# A minibinder against a Bacillaceae head decoration protein

The binder covered a surface of the Bacillaceae head decoration protein made mostly of loops, where valines, leucines and exposed backbone lay beside acidic side chains.

Target sequence: MNKLVNDVYERNFDHLIADASFPINKAIVSLVAGQGVLVRGSVVGKNEAGNAVLFGGDTVVKPEFILTDDVDTGDQAGDAINATVYVSGAFNRNALVIAGEEKVDSIESELKTYGIYLKIVL

Starting binder: SNVERILVTIVNGSLRPPPLVLQIQEGGEVRNVYVRAKKEFKSYDELKEFLVEKLAKDGIDVDKDLIFVEERQ

All structures and shifts in binding came from a computational assessment of predicted interfaces, not from measurement. Each trial was compared with the reference, the best design up to that point.

## The third strand and its flanking loops

In trial 1, the binder changes Val21→Leu, Arg36→Tyr and Arg72→Lys were predicted to weaken binding greatly. Binder Val21, on the second strand, had rested against target Val39 and Val97, while binder Arg72 paired with target Asp70. Leucine may have crowded the valines, but the variant could not be placed reliably.

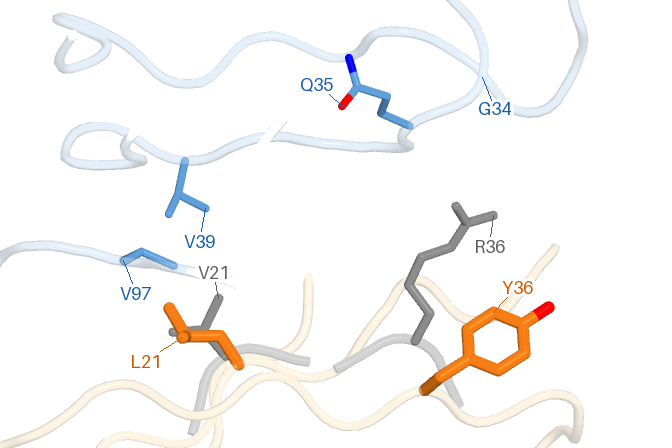
Arg36→Tyr and Val21→Leu overlaid on the reference pose near target Gln35, Val39 and Val97, with old side chains gray, new ones orange and target residues blue. The close-ups each come from a single predicted structure, whose polar contacts are dashed; the text counts only contacts that most of the models share.

Trial 2 combined Pro17→Arg, Tyr34→Leu and Arg36→Tyr, and predicted binding weakened sharply. Binder Tyr34, on the third strand, had hydrogen-bonded to the backbone of target Gln35 and Val37 and lain against target Leu38 and Leu54. Leucine lacks that hydroxyl, though no dependable structure showed which change mattered.

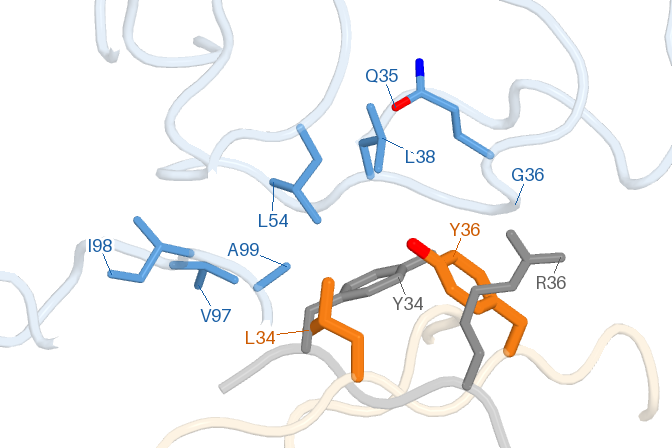
Tyr34→Leu and Arg36→Tyr beside target Gln35, Leu38, Leu54 and Ile98.

Pro17→Arg and Tyr34→Leu recurred with Arg72→Pro in trial 3 and were predicted to weaken binding, though less severely. Proline could not preserve the salt bridge to target Asp70, and the new contacts were uncertain.

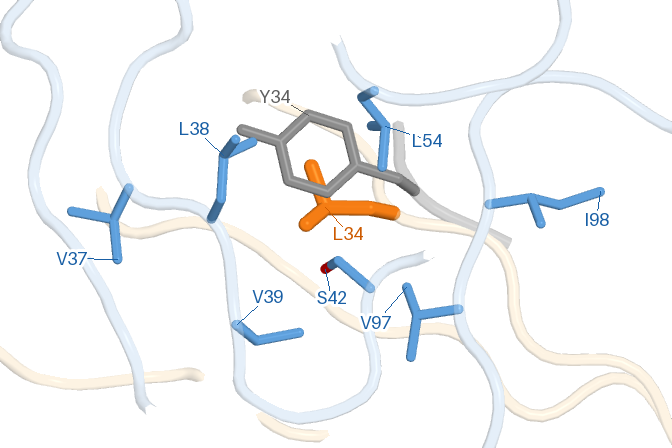
Tyr34→Leu among target Leu38, Val39, Leu54 and Val97.

For Tyr34→Phe, Lys42→Glu and Asp58→Glu in trial 4, the prediction was much weaker binding. Phenylalanine kept the ring without its hydrogen-bonding hydroxyl, and binder position 58, on the helix near target Glu101, stayed negative. Either could have contributed, but the complex was unresolved.

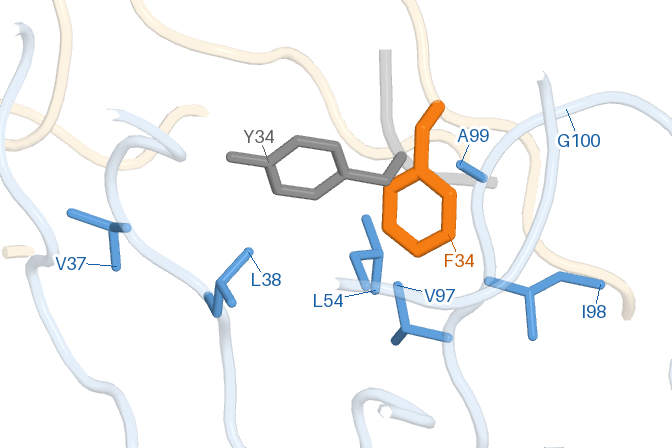
Tyr34→Phe overlaid on the reference pose near target Val37, Leu38 and Leu54.

Trial 5, with Ser14→Asp, Tyr34→Phe and Arg72→Asp, was also predicted to weaken binding greatly. Binder loop residues Ser14 and Arg72 had bonded to target Asp72 and Asp70, respectively. No reliable arrangement emerged, plausibly in part because acids now faced acids.

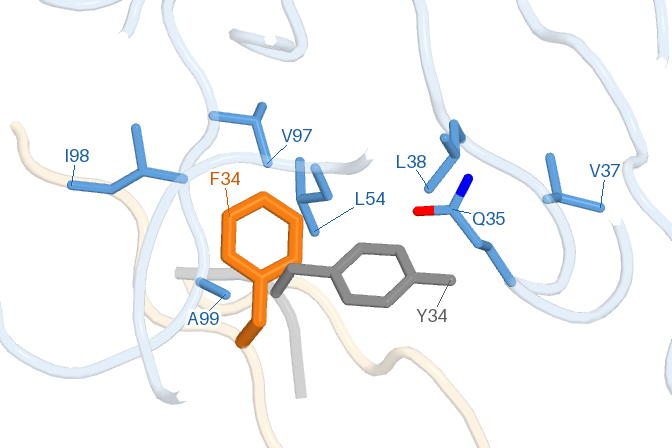
Tyr34→Phe on the reference pose with target Gln35, Val37 and Leu38.

## Backbone pairing and the neighbouring hydrophobic surface

Modelled binding weakened steeply with Ser14→Ala, Gln23→Met and Asn32→Tyr in trial 6. Binder Asn32, on the third strand, had hydrogen-bonded to the backbone of target Asn94 and Leu96 while its own backbone paired with target Ile98. A bulky ring probably could not mimic the compact amide, although the variant's position was uncertain.

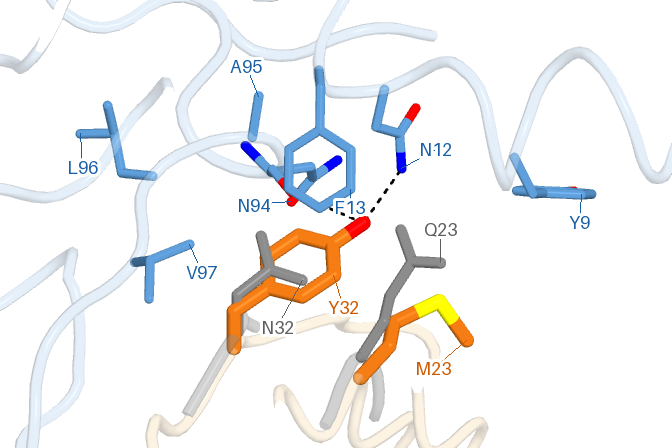
Asn32→Tyr and Gln23→Met near target Phe13, Asn94, Leu96 and Val97.

Trial 7 introduced Val11→Phe, Val21→Met and Val30→His, which were predicted to weaken binding markedly. Between them, these binder valines had touched target Val37, Val39, Asn94 and Val97. Larger replacements may have held the surfaces apart, and no convincing complex resulted.

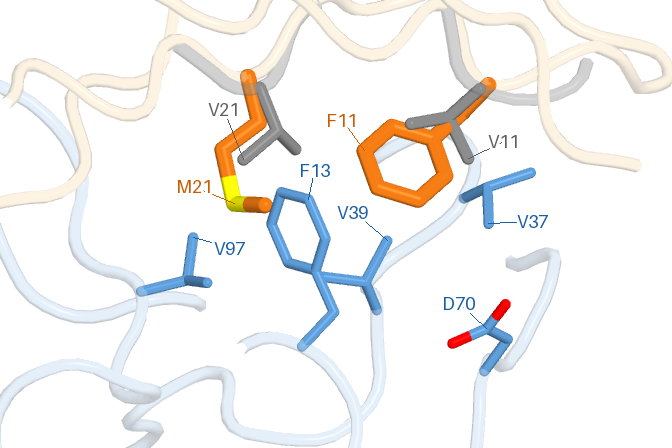
Val11→Phe and Val21→Met on the reference pose beside target Val37, Val39 and Val97.

In trial 8, Glu29→Gln, Asn32→Asp and Gln73→Ser weakened predicted binding. Of these binder residues, only Asn32 had made substantial contact. Aspartate matches its size but cannot donate hydrogen bonds to backbone carbonyls, a possible cause that the uncertain structure could not confirm.

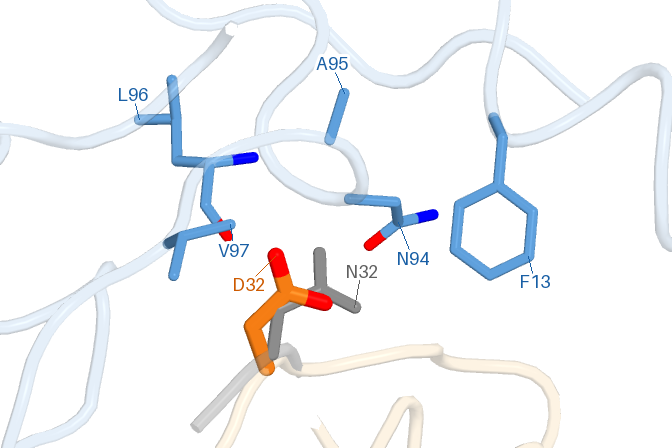
Asn32→Asp on the reference pose near target Asn94, Leu96 and Val97.

Ser14→Asp, Leu20→Gln and Tyr34→Phe made up trial 9 and were expected to weaken binding greatly. Binder Leu20 had no lasting target contact. As in trial 5, placement was unreliable, perhaps reflecting repulsion from target Asp72 and the missing tyrosine hydroxyl.

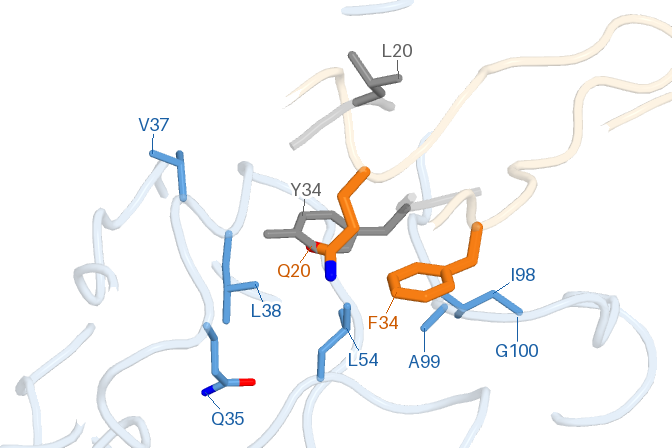
Tyr34→Phe and Leu20→Gln on the reference pose near target Val37, Leu38 and Leu54.

Trial 10 brought Gly13→His, Ser14→Tyr and Asn32→Phe, and computed binding became far weaker. Rings replaced small binder residues beside target Asp72 and removed the amide that had reached target Asn94 and Leu96. Crowding and lost hydrogen bonds were both plausible, with no trustworthy structure to separate them.

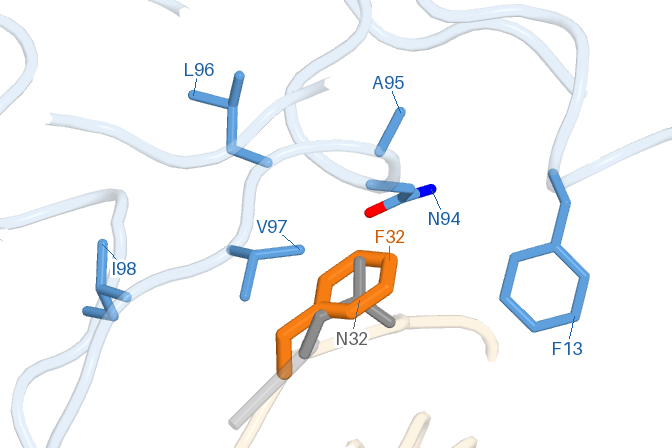
Asn32→Phe on the reference pose beside target Asn94, Leu96 and Ile98.

With Leu7→Met, Gln23→Trp and Tyr34→Leu, trial 11 left predicted binding about unchanged. The binder shifted: its Met7 met target Tyr9, its Trp23 covered target Phe13, Ala95 and Val97, and its Leu34 lay along target Val97 to Ala99. Binder Arg16 gained a salt bridge to target Asp75, while binder Ser14 lost its hydrogen bonds to target Asp72. Gains and losses apparently cancelled, and the changes were not kept.

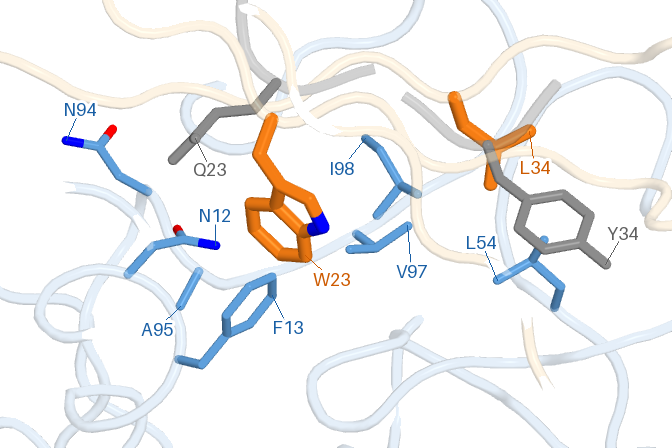
Tyr34→Leu and Gln23→Trp with target Phe13, Ala95, Val97 and Ile98.

Trial 12 joined Val30→Lys, Asn32→Leu and Tyr34→Phe, with a large predicted weakening of binding. Neither binder side chain at 32 or 34 could now hydrogen-bond to the target backbone, which may explain why no settled arrangement appeared.

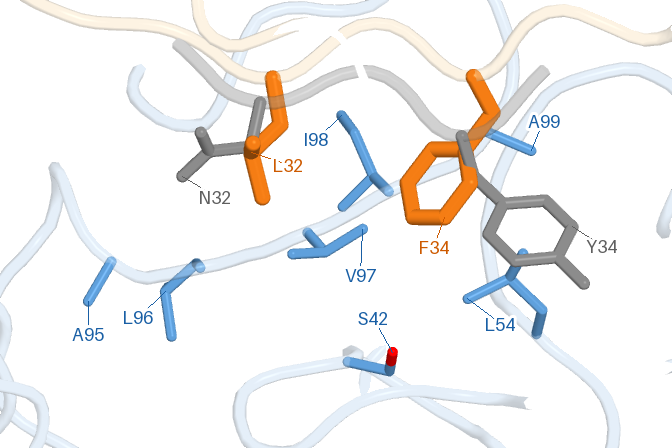
Tyr34→Phe and Asn32→Leu on the reference pose near target Leu54, Leu96 and Ile98.

## The target's Gly34 to Val39 loop and acidic rim

Ile6→Met, Pro19→Ile and Arg36→Tyr were predicted to weaken binding substantially in trial 13. Binder Pro19 had only grazed target Val37, binder Arg36 had brushed target Gly34 and Gln35, and binder Ile6 had no steady partner. These sparse contacts did not explain the loss.

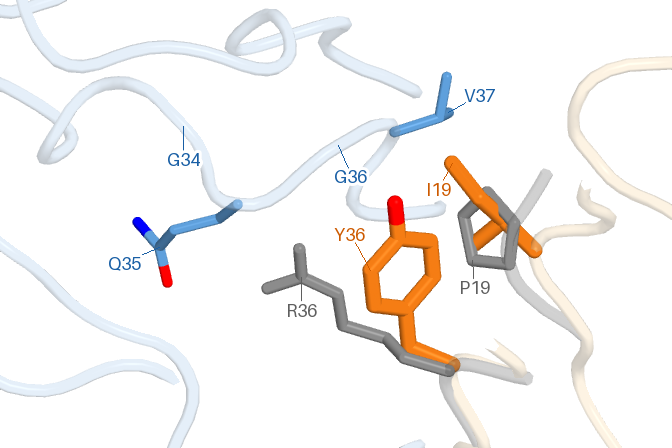
Arg36→Tyr and Pro19→Ile on the reference pose beside target Gly34 to Val37.

In trial 14, Leu7→Val, Val30→Ser and Asp58→Arg gave much weaker modelled binding, so the starting design remained the reference. Arginine might have relieved repulsion from target Glu101, but no reliable complex showed such a pairing. Any benefit was perhaps outweighed by replacing binder Val30, which had leaned on target Asn94.

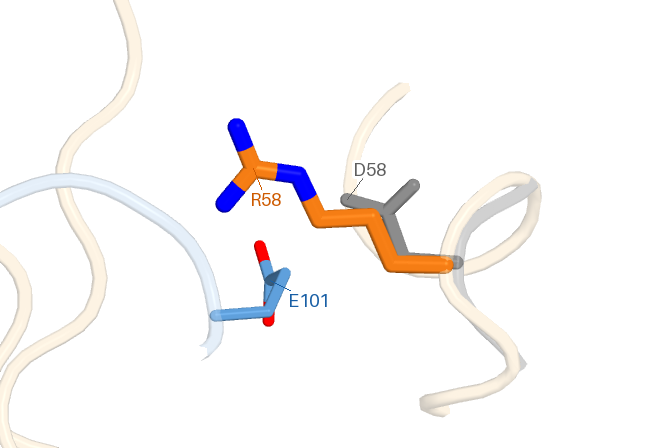
Asp58→Arg on the reference pose near target Glu101.

Trial 15 combined Pro19→Ser, Tyr34→Leu and Phe50→Tyr, which were predicted to strengthen binding greatly and became part of the reference. Binder Ser19, on the second strand, hydrogen-bonded to the backbone of target Val37. Binder Leu34 nestled among target Leu38, Leu54 and Val97 and retained the backbone pairing with target Ile98, while binder Tyr50 made no lasting contact. Serine may have replaced the tyrosine's polar hold on this loop, leaving leucine to fill the hydrophobic space, though no change was tested alone.

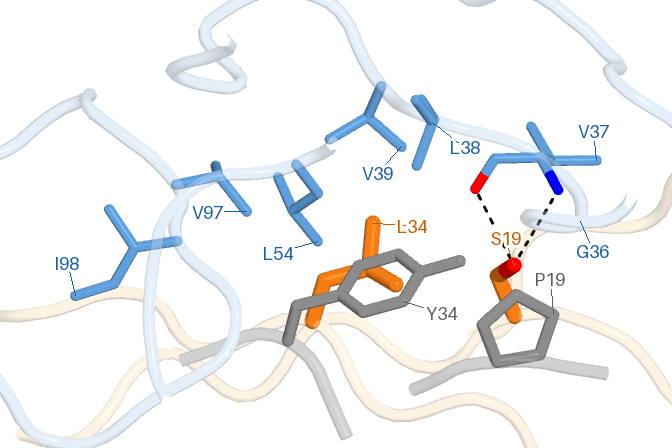
Tyr34→Leu and Pro19→Ser with target Val37, Leu38, Leu54 and Val97.

Adding Pro17→Arg, Arg36→Tyr and Leu47→Ile in trial 16 strengthened predicted binding by another large step, and all were carried forward. Binder Arg36 had been salt-bridged to target Asp75 and hydrogen-bonded to the backbone of target Gly34. Binder Arg17 now supplied the salt bridge from a loop where proline had scarcely reached, and binder Tyr36 lay across target Gln35, Gly36 and Asp75. Binder Val33 also met target Gly100, whereas binder Ile47 had no steady partner.

This design contained every change from trial 2, differing only by binder Ser19, Ile47 and Tyr50. Of those, only Ser19 engaged the target, suggesting that its anchoring helped reverse the outcome.

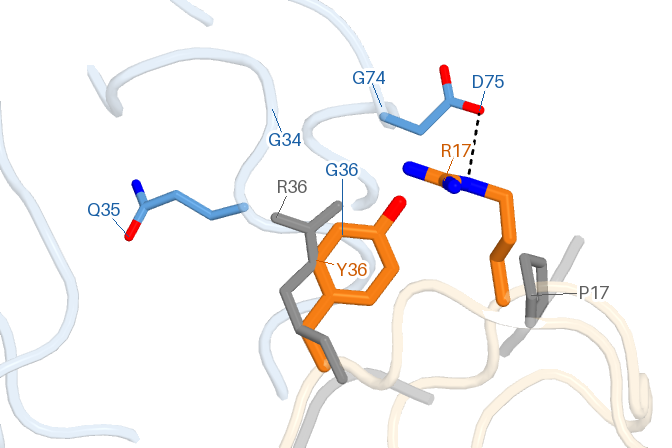
Arg36→Tyr and Pro17→Arg beside target Gln35, Gly36 and Asp75.

Against this reference, Ile24→Tyr, Leu34→Trp and Asp58→Phe in trial 17 were predicted to weaken binding severely. Target Leu38, Val39, Leu54 and Val97 had enclosed binder Leu34, possibly leaving too little room for tryptophan. The other changes added rings near target Glu101, and the variant's placement was uncertain.

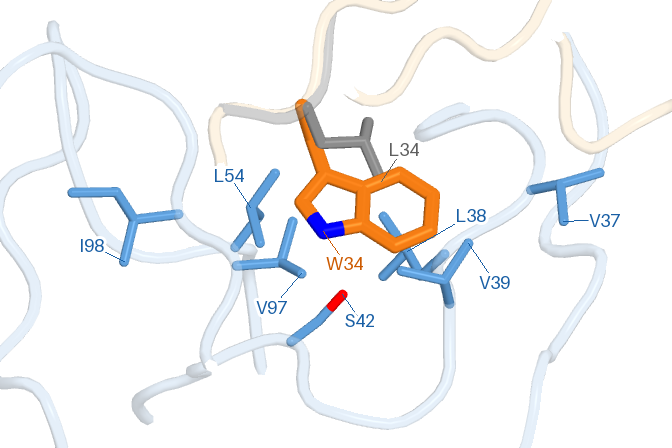
Leu34→Trp on the reference pose among target Leu38, Val39, Leu54 and Val97.

Trial 18 made Arg17→His, Ser19→Arg and Leu34→Tyr, and predicted binding weakened heavily. Mostly neutral histidine would pair less well with target Asp75, and a long arginine was unlikely to reproduce serine's bond to target Val37. Even with the original tyrosine restored, no dependable complex emerged.

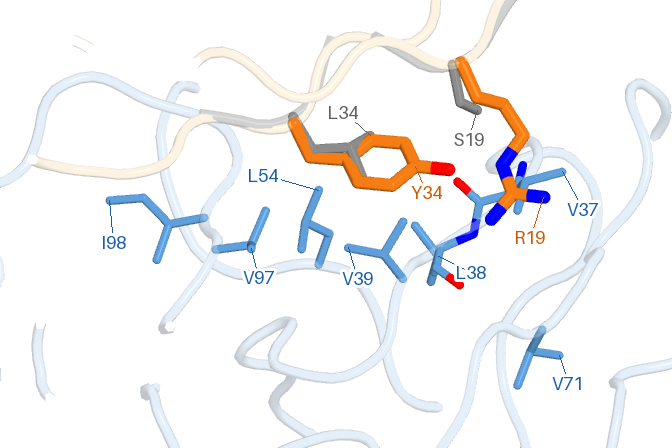
Leu34→Tyr and Ser19→Arg on the reference pose near target Val37, Leu38 and Leu54.

## The whole interface

The best design came from trial 16 and was predicted to bind far more strongly than the start, through a confidently modelled interface. It carried Pro17→Arg, Pro19→Ser, Tyr34→Leu, Arg36→Tyr, Leu47→Ile and Phe50→Tyr.

Final binder: SNVERILVTIVNGSLRRPSLVLQIQEGGEVRNVLVYAKKEFKSYDEIKEYLVEKLAKDGIDVDKDLIFVEERQ

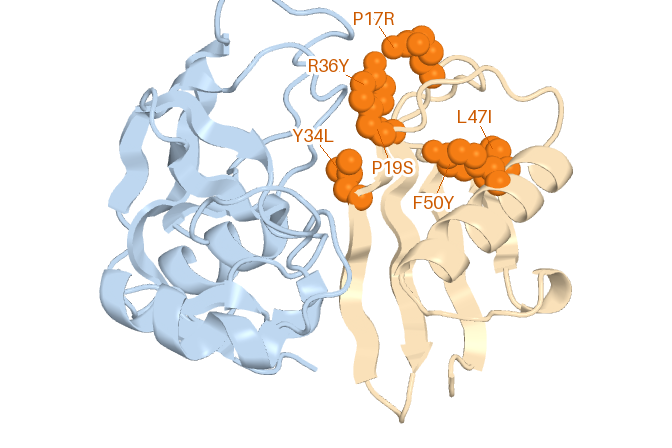
The final complex, with the target pale blue, the binder pale orange and side chains that differ from the start as orange spheres.

The predictions favored a binder whose third strand paired with the backbone of target Ile98, with a hydrogen-bonding asparagine at binder position 32 and a medium-sized aliphatic leucine at 34. That leucine did best alongside a small hydrogen-bonding serine at 19. In this setting, an aromatic side chain at 36 together with arginine at 17 suited the surface around target Asp75. Compact valines at binder positions 11 and 21 covered target Val37 and Val39, while binder Arg31 and Arg72 complemented target Glu101 and Asp70.

The predictions disfavored combinations that replaced binder Asn32, enlarged those valines, put acids at binder positions 14 or 72, or placed phenylalanine or tryptophan at 34. Because changes always came in groups, these preferences applied to side chains in the company of their neighbours.